Designing a minibinder against a Streptomyces IclR-ED domain

The target was an IclR-ED domain-containing protein from an unclassified Streptomyces, and the binder was a 68-residue miniprotein. All structures and effects on binding described here were computed, and none has been tested experimentally.

Target sequence: MSIPVGSRFPAYATAMGRVLLSGLDEDAFRAYLERVDLQPLTGHTVRDIEQLRAIITAAREERHCVADRELNQSLRAVAVPVHDRSGVPIAAADIAAGTGTRTLDELRAMVPHLRQCATGIETDLRLVSGP

Starting binder: RPPPRPSYRVYVLDPDGRARRRRVSSLSSLDDDDGAFPVVIARLADDDDVVIDDDDELAAALRRRALR

Predicted complex (target, then binder):
């Protein structure tokens, strides 16, 4: 699957979007849930706002999230947060695989390694972000 | 002096968890090696989408944020 820089995807249907939404403060998160339109991109896409709230709340606590065929029937992914100096998620680091290539459990097993990459990105960003 | 070709410094995770940094001309060119996972970076955009960045775009976005 090709994912060029500048590509956009709905946050609610992606692992990386759910991680980023987990970093919103309470008011911004509530406002997001009030405005989002949960278009069913596949038969697996989350359709229930309270289910989405629970998924994102869990992602905040677990500091990772998976998405299985929710954006695309052939795609599963796992994401972790990249934090600023204050500990706020400012980006997400994500890996994806074809559903015929990797199981969801195999992607979950990559979380510690993906977190190490995120820490490396955080370190690199501190060097370029100024004071 | 010609402008540099577009390139991206990305982490690539091997299935055994080894990470390495590589420079690539496109994120799509990472999916053809030995079961490794290219690490994609995204940020939240104003319209509730995520936007895929490279290292340079993310660094530029953070510089703008730090100046506010």
């Amino acid at each position: 699957m090709s994912i060029p820089v500048g590509s956009r995807f709905p946050a609610y249907a992606t692992a990386m979007g759910r991680v980023l939404l987990s970093g919103l403060d309470e008011d911004a998160f509530r406002a997001y849930l009030e405005r989002v339109d949960l278009q069913p991109l596949t038969g697996h896409t989350v359709r229930d706002i309270e289910q989405l709230r629970a998924i994102i709340t869990a992602a905040r606590e677990e500091r990772h999230c998976v998405a299985d065929r929710e954006l695309n029937q052939s795609l599963r992914a796992v994401a972790v947060p990249v934090h600023d100096r204050s500990g706020v998620p400012i980006a997400a680091a994500d890996i994806a695989a074809g559903t015929g290539t990797r199981t969801l459990d195999e992607l979950r097993a990559m979380v510690p390694h993906l977190r190490q990459c995120a820490t490396g990105i955080e370190t690199d960003l501190r060097l370029v972000s100024g004071p | 002096r010609p402008p540099p070709r577009p390139s991206y410094r990305v982490y690539v995770l091997d299935p055994d968890g080894r990470a390495r940094r590589r420079r690539v001309s496109s994120l799509s060119s990472l999916d053809d090696d030995d079961g490794a996972f290219p690490v994609v970076i995204a940020r939240l955009a104003d319209d509730d989408d995520v936007v895929i960045d490279d290292d340079d775009e993310l660094a530029a976005a953070l510089r703008r944020r730090a100046l506010r």

The starting design paired backbone to backbone with the target in two places: its third strand ran along target A92 and D94, and its fourth along the stretch from target G6 to A11. Its first strand and the loop carrying F37 lay against the target helix running from M110 toward I121, while its own helix covered target I90, L125 and V128. Each mutant was built on the current lead, initially this design, and compared with it. Residues belong to the binder unless identified as the target's.

1. The first mutant was Y8R/F37R/R65E. Y8 had touched target V5, F37 had nestled among target I95, R102, L107 and M110, and R65 had no stable partner. The predicted binding call was a loss. R8 let go of the target, and R37 kept only target I95 while bringing its positive charge near target R102. Lost hydrophobic contact and charge repulsion were both plausible causes.

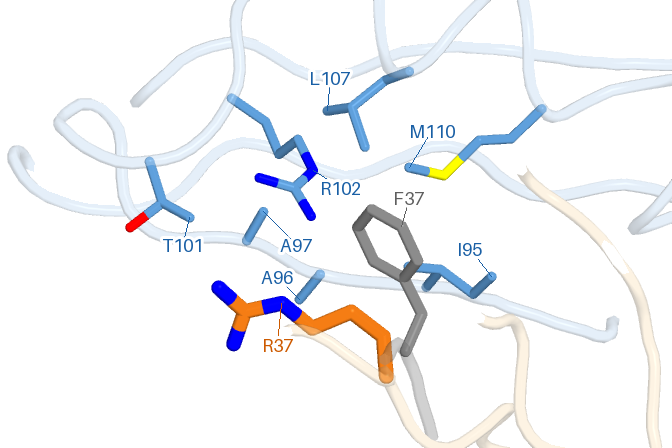
F37R, with the old side chain in gray, the new one in orange and target residues, including I95, R102, L107 and M110, in blue. Only one of the repeated predictions is pictured each time, with dashes for its possible hydrogen bonds; some don't hold up in repeat predictions, and the text doesn't count them.

2. In Y8F/D31T/D48E, Y8 had touched target V5 and loop residue D31 had been free. D48 had made a backbone hydrogen bond with target A11, leaned on target Y32 and formed a salt bridge with target R35. As modeled, binding appeared unaffected. F8 kept its contact, T31 reached target A97, and E48 turned to target R8 and F9, forming a salt bridge with the arginine as D47 lost its own. Gains and losses may have canceled.

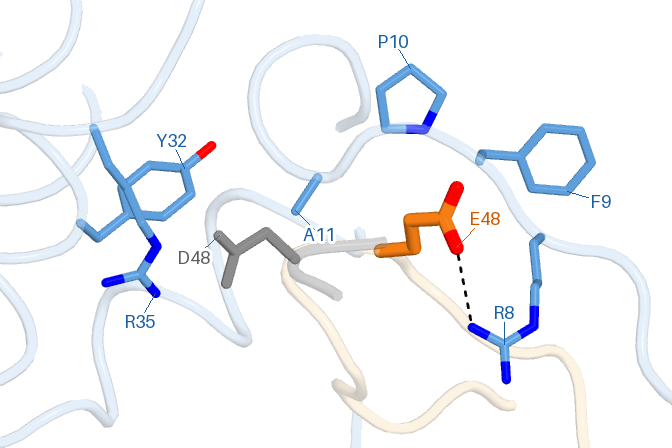
D48E near target R8, F9, Y32 and R35.

3. Y11R/P15K/A42P altered Y11, which lay on target C117, G120 and I121; P15, which grazed target R102 and M110; and A42, which touched target M16 and paired with the backbone of target A92. This mutant was predicted to be a worse binder than the current lead. R11 gained a salt bridge with target D124 and K15 made no lasting contact, while P42 lost the backbone bond. Proline has no amide hydrogen to donate, so it probably suited this paired strand poorly.

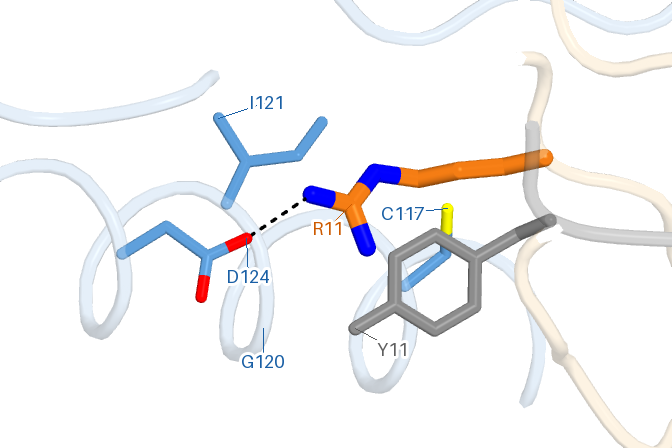
Y11R beside target C117, G120, I121 and D124.

4. G17V/L44Q changed G17, which brushed target H113, and L44, which sat against target L20, L21 and L24. With these substitutions, the binder was expected to bind far less avidly. No reliable complex emerged, so new contacts could not be read. A polar amide facing a leucine patch could have been costly, as could a branched residue in place of a flexible glycine.

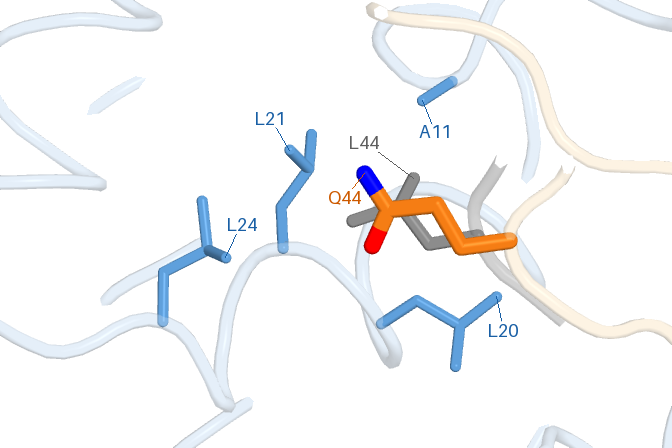
L44Q at target L20, L21 and L24.

5. G17K/D48Y revisited G17, next to target H113, and D48, the partner of target A11, Y32 and R35. The prediction placed it level with the current lead. K17 found no regular partner. Y48 kept the backbone bond and gave up the salt bridge, but lay against target L21, L24 and Y32. Hydrophobic contact may have made up for the lost charge pair.

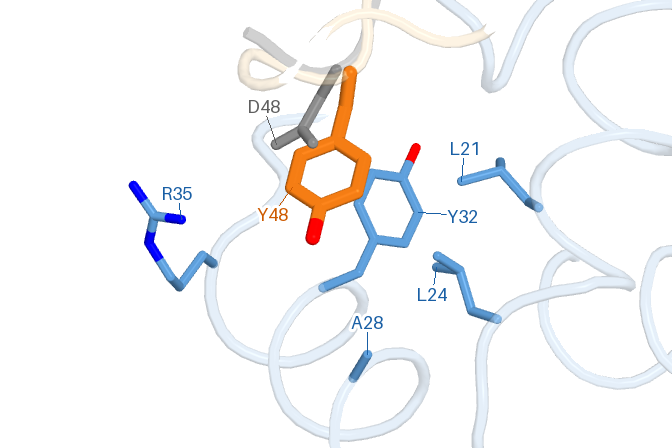
D48Y among target L21, L24, Y32 and R35.

6. G17Q/D31Y/R65V replaced the glycine beside target H113 and two residues with no persistent contacts. Should these substitutions be made, the model indicated, recognition would deteriorate. Q17 touched target H113 and hydrogen-bonded to it through the backbone, Y31 met target M1 and S2, and V65 stayed free. F37 slipped off target L107, but the contacts did not clearly explain the decline.

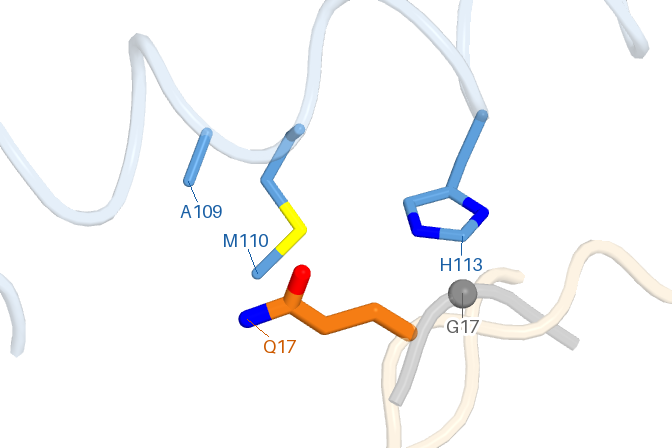
G17Q near target M110 and H113.

7. In V50R/R65D, V50 had paired with the backbone of target F9 and pointed its side chain among target F9, A11, M16 and L20, whereas R65 had been uninvolved. The computed binding call was a large loss, with no dependable binding arrangement. The likelier culprit was R50, since a long, charged side chain is hard to bury in a hydrophobic pocket.

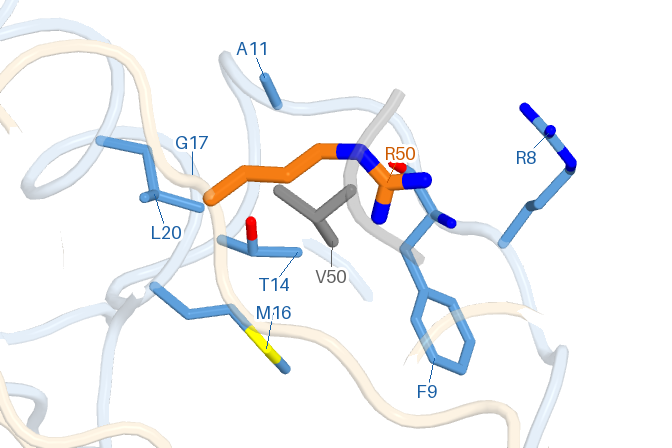
V50R, laid onto the earlier design's pose, with target F9, A11, M16 and L20.

8. L13D/D14N/D16N centered on L13, which rested on target M110, H113 and L114; D14 and D16 only skimmed target M110 and H113, respectively. In the model, the combination appeared to impair binding. None of the new residues held the target, the binder shifted, and Y8 and Y11 lost contacts too. This suggested that the leucine had helped anchor the first strand.

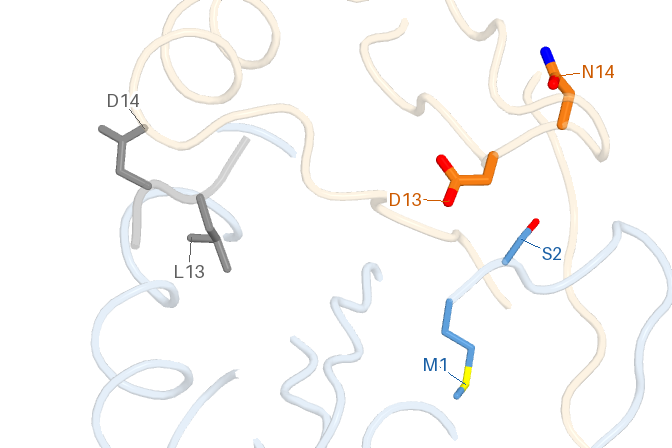
L13D and D14N, with the old binder laid onto the new pose, near target M1 and S2.

9. D31Y/P38I changed two loop residues: D31, which had no consistent contact, and P38, which grazed target D94 and I95. The mutant was predicted to be a better binder and became the current lead. Y31 settled on target A97 and L30 reached target L75, while I38 remained peripheral. The loop may have been better seated, although D31Y had also appeared in mutant 6, with different contacts, and could not be credited alone.

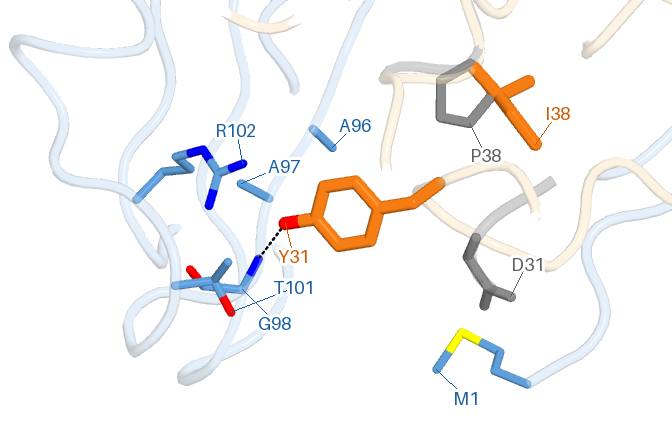
D31Y and P38I near target A96, A97 and R102.

10. R21H/V39K/R63F replaced R21, which formed a salt bridge with target D124; V39, which fitted against target A93, I95 and L114; and R63, by now only lightly touching target V128. The binder was expected to bind far less avidly, and could not be placed with confidence. Burying a lysine among nonpolar residues was a likely problem, perhaps compounded by losing the salt bridge.

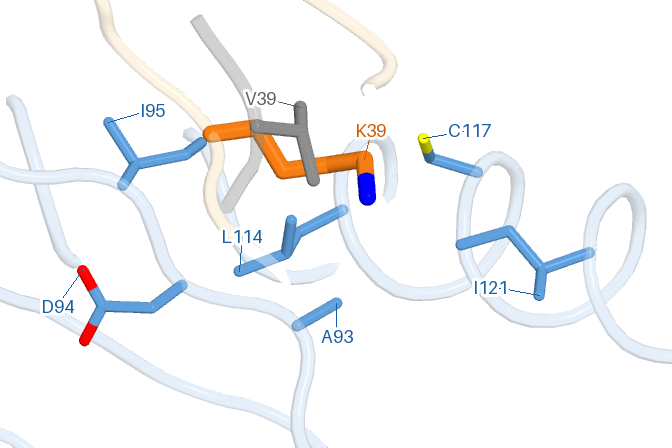
V39K among target A93, I95, L114 and C117.

11. In L13S/S28N/A45G, L13 had covered target M110, H113 and L114, S28 had touched target S2, and A45 had brushed target R8. The prediction put this mutant far below the current lead. N28 bonded to the backbone of target M1 and G45 stayed marginal, but S13 lost its hold, and Y8 and Y11 again shed contacts. The echo of mutant 8 suggested that small polar residues could not do the leucine's job.

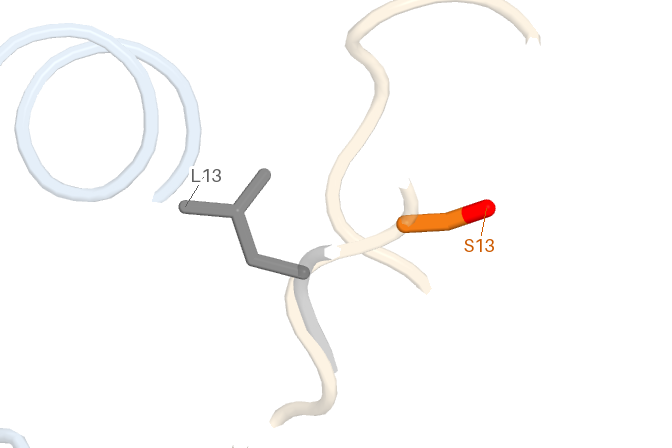
L13S, with the old binder laid onto the new pose and no target residue close enough to draw.

12. Y31E/I38L exchanged the tyrosine on target A97 and the isoleucine skimming target D94 and I95. With these made, recognition was predicted to continue essentially unaltered. E31 kept target A97 and added a salt bridge with target R102, L38 remained peripheral, and L30 left target L75 and A96. The loop seemed able to trade one set of contacts for another.

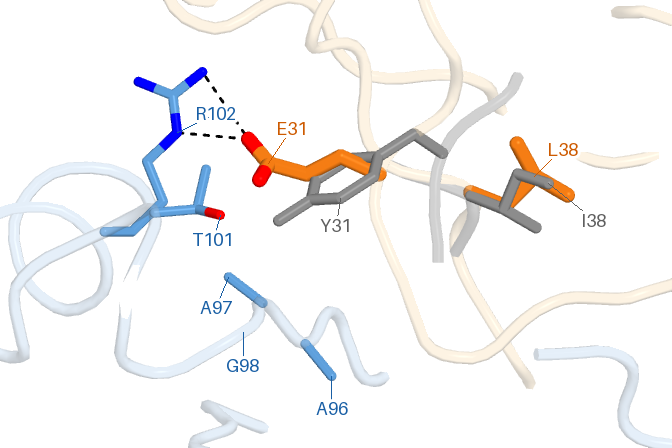
Y31E and I38L near target A97 and R102.

13. V40F/V50I/D53L altered V40, which paired with the backbone of target D94; V50, in the pocket of target F9, A11, M16 and L20; and D53, at the edge of target V5. The predicted binding call was a gain, and all three were carried forward. Both strand positions kept their backbone bonds. F40 reached target I3, I50 touched target T14 in place of L20, and L53 stayed marginal. Y11 also gained a hydrogen bond to target D124. Extra nonpolar bulk on intact strand pairing probably helped.

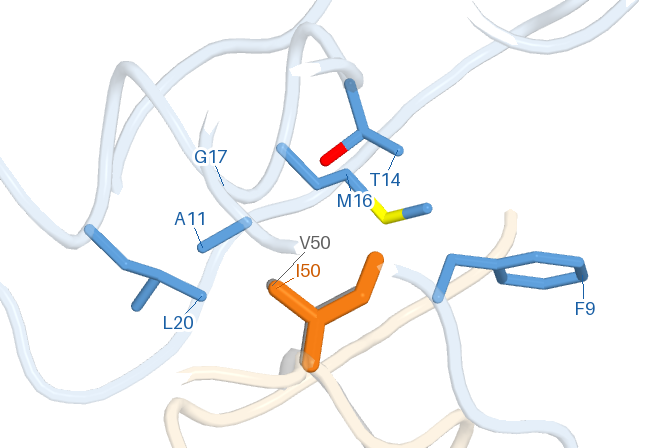
V50I with target F9, A11, T14, M16 and L20.

14. I41L/I50V/V51L changed I41, on target A93, and V51, on target G6 and R8, and returned the pocket residue I50 to valine. Modeled binding appeared unaffected, so the current lead stayed. L41 and L51 kept their predecessors' contacts, and V50 regained target L20 in place of T14. Similar aliphatic residues seemed interchangeable here, hinting that V50I had not been the main source of the previous gain.

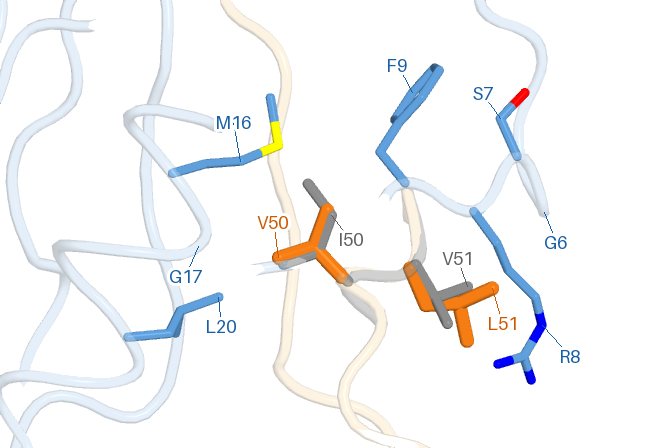
I50V and V51L near target G6, R8, F9, M16 and L20.

15. F40N/L53A replaced F40, which touched target I3 and paired with target D94, and L53, which grazed target V5. The mutant was predicted to be a worse binder. N40 kept those contacts and added hydrogen bonds to target D94 and the backbone of target M1 and I3, while A53 stayed marginal. However, Y8, L27 and L30 lost contacts. The new polar bonds may not have repaid the loss of nonpolar surface, since such groups must first shed water.

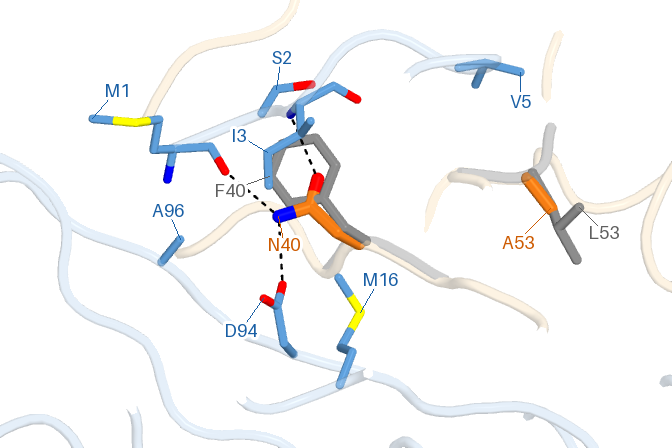
F40N and L53A near target M1, I3, V5 and D94.

16. In L30D/D48G/D55L, L30 had lain against target I3, L75, A96 and A97, D48 had engaged target A11, Y32 and R35, and D55 had been free. The binder was expected to bind more avidly, and this became the current lead. L55 reached from the helix to target I121, and G48 kept only the backbone bond to target A11. D30, S28 and S29 all hydrogen-bonded to the backbone of target M1, while Y31 left target A97. The new helix contact and rearranged loop plausibly outweighed what was surrendered, though their shares were unknown.

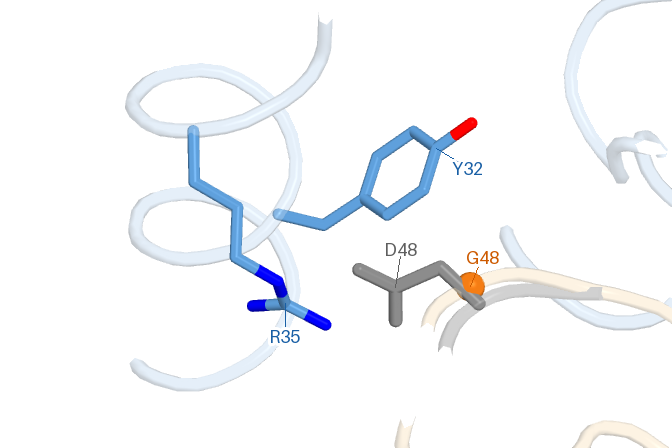
D48G beside target Y32 and R35.

17. D47Q/I50L/I52Y changed D47, which formed a salt bridge with target R8; I50, in its pocket; and I52, which touched target I3, V5, S7 and F9. The prediction ranked it below the current lead. Q47 lost the salt bridge, L50 lost side-chain contact with target F9 and A11, and Y52 exchanged target V5 and S7 for M16. The backbone pairing survived, pointing to poorer side-chain fit or the missing charge.

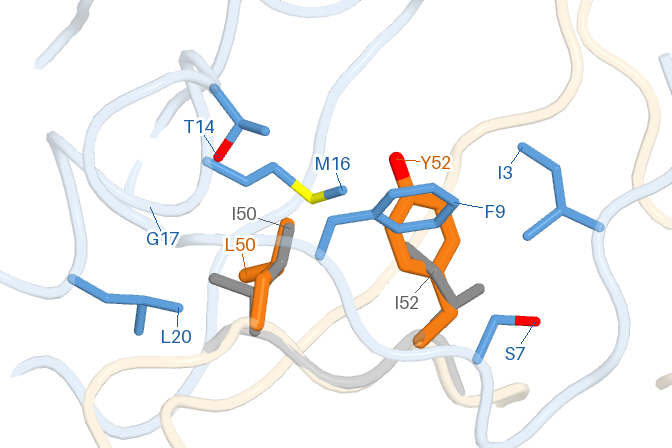
I52Y and I50L among target I3, S7, F9, T14 and M16.

18. F40L/I50N/E57S replaced F40, now against target I3 and M16; I50, against target F9, A11, T14 and M16; and E57, which skimmed target V5. Were these made, recognition was predicted to deteriorate sharply. L40 kept only its backbone bond, S57 was free, and N50 merely touched target F9, no longer pairing with its backbone. As in mutant 7, a polar residue probably suited this pocket badly, and the missing aromatic ring may have added to the cost.

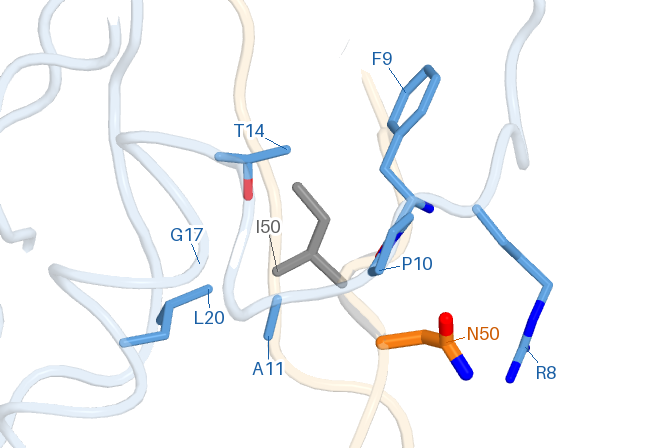
I50N with target F9, A11, T14 and L20.

19. A19P/R43Y altered A19, which touched target C117, and R43, which brushed target L20 and I90. The computed binding call was a loss. P19 touched target Q116 as well as C117, and Y43 stayed peripheral, but S28 and D30 lost their bonds to target M1. Proline may have strained the second strand, although the local contacts offered no clear explanation.

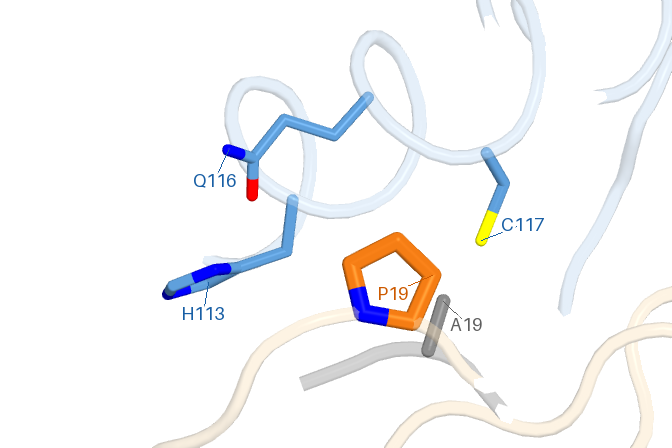
A19P near target H113, Q116 and C117.

The best design overall was mutant 16, which carried L30D/D31Y/P38I/V40F/D48G/V50I/D53L/D55L relative to the start. It was predicted to bind far better than the starting design, with a confidently modeled interface.

Final binder: RPPPRPSYRVYVLDPDGRARRRRVSSLSSDYDDDGAFIVFIARLADDGDIVILDLDELAAALRRRALR

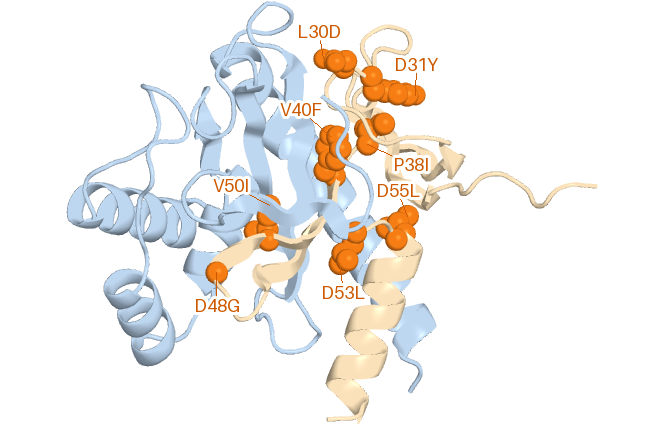
The final complex, with the target in pale blue, the binder in pale orange and side chains that differ from the start as orange spheres.

The predictions favored a binder that paired its backbone with the target on two fronts, through positions 40 and 42 to target D94 and A92, and through 48, 50 and 52 to target A11, F9, S7 and G6. Around that frame they favored hydrophobic side chains: valine or isoleucine at 50 by target F9 and M16, isoleucine at 52, phenylalanine at 40 by target I3, leucine at 44 on the target's leucine patch, and L13, F37 and V39 around target I95, M110 and L114. The best design also covered target I121 and L125 with L55, L58 and L62, and kept salt bridges from R21 to target D124 and from D47 and D49 to target R8. Positions 31 and 48 accepted varied side chains.

The predictions disfavored mutants with charged or polar residues at 13, 37, 39, 40, 44 or 50, including a positive charge beside target R102, and those with proline in a strand. Because substitutions always came in groups, these preferences were inferences from the pattern, and extra hydrogen bonds or salt bridges did not by themselves signal better predicted binding.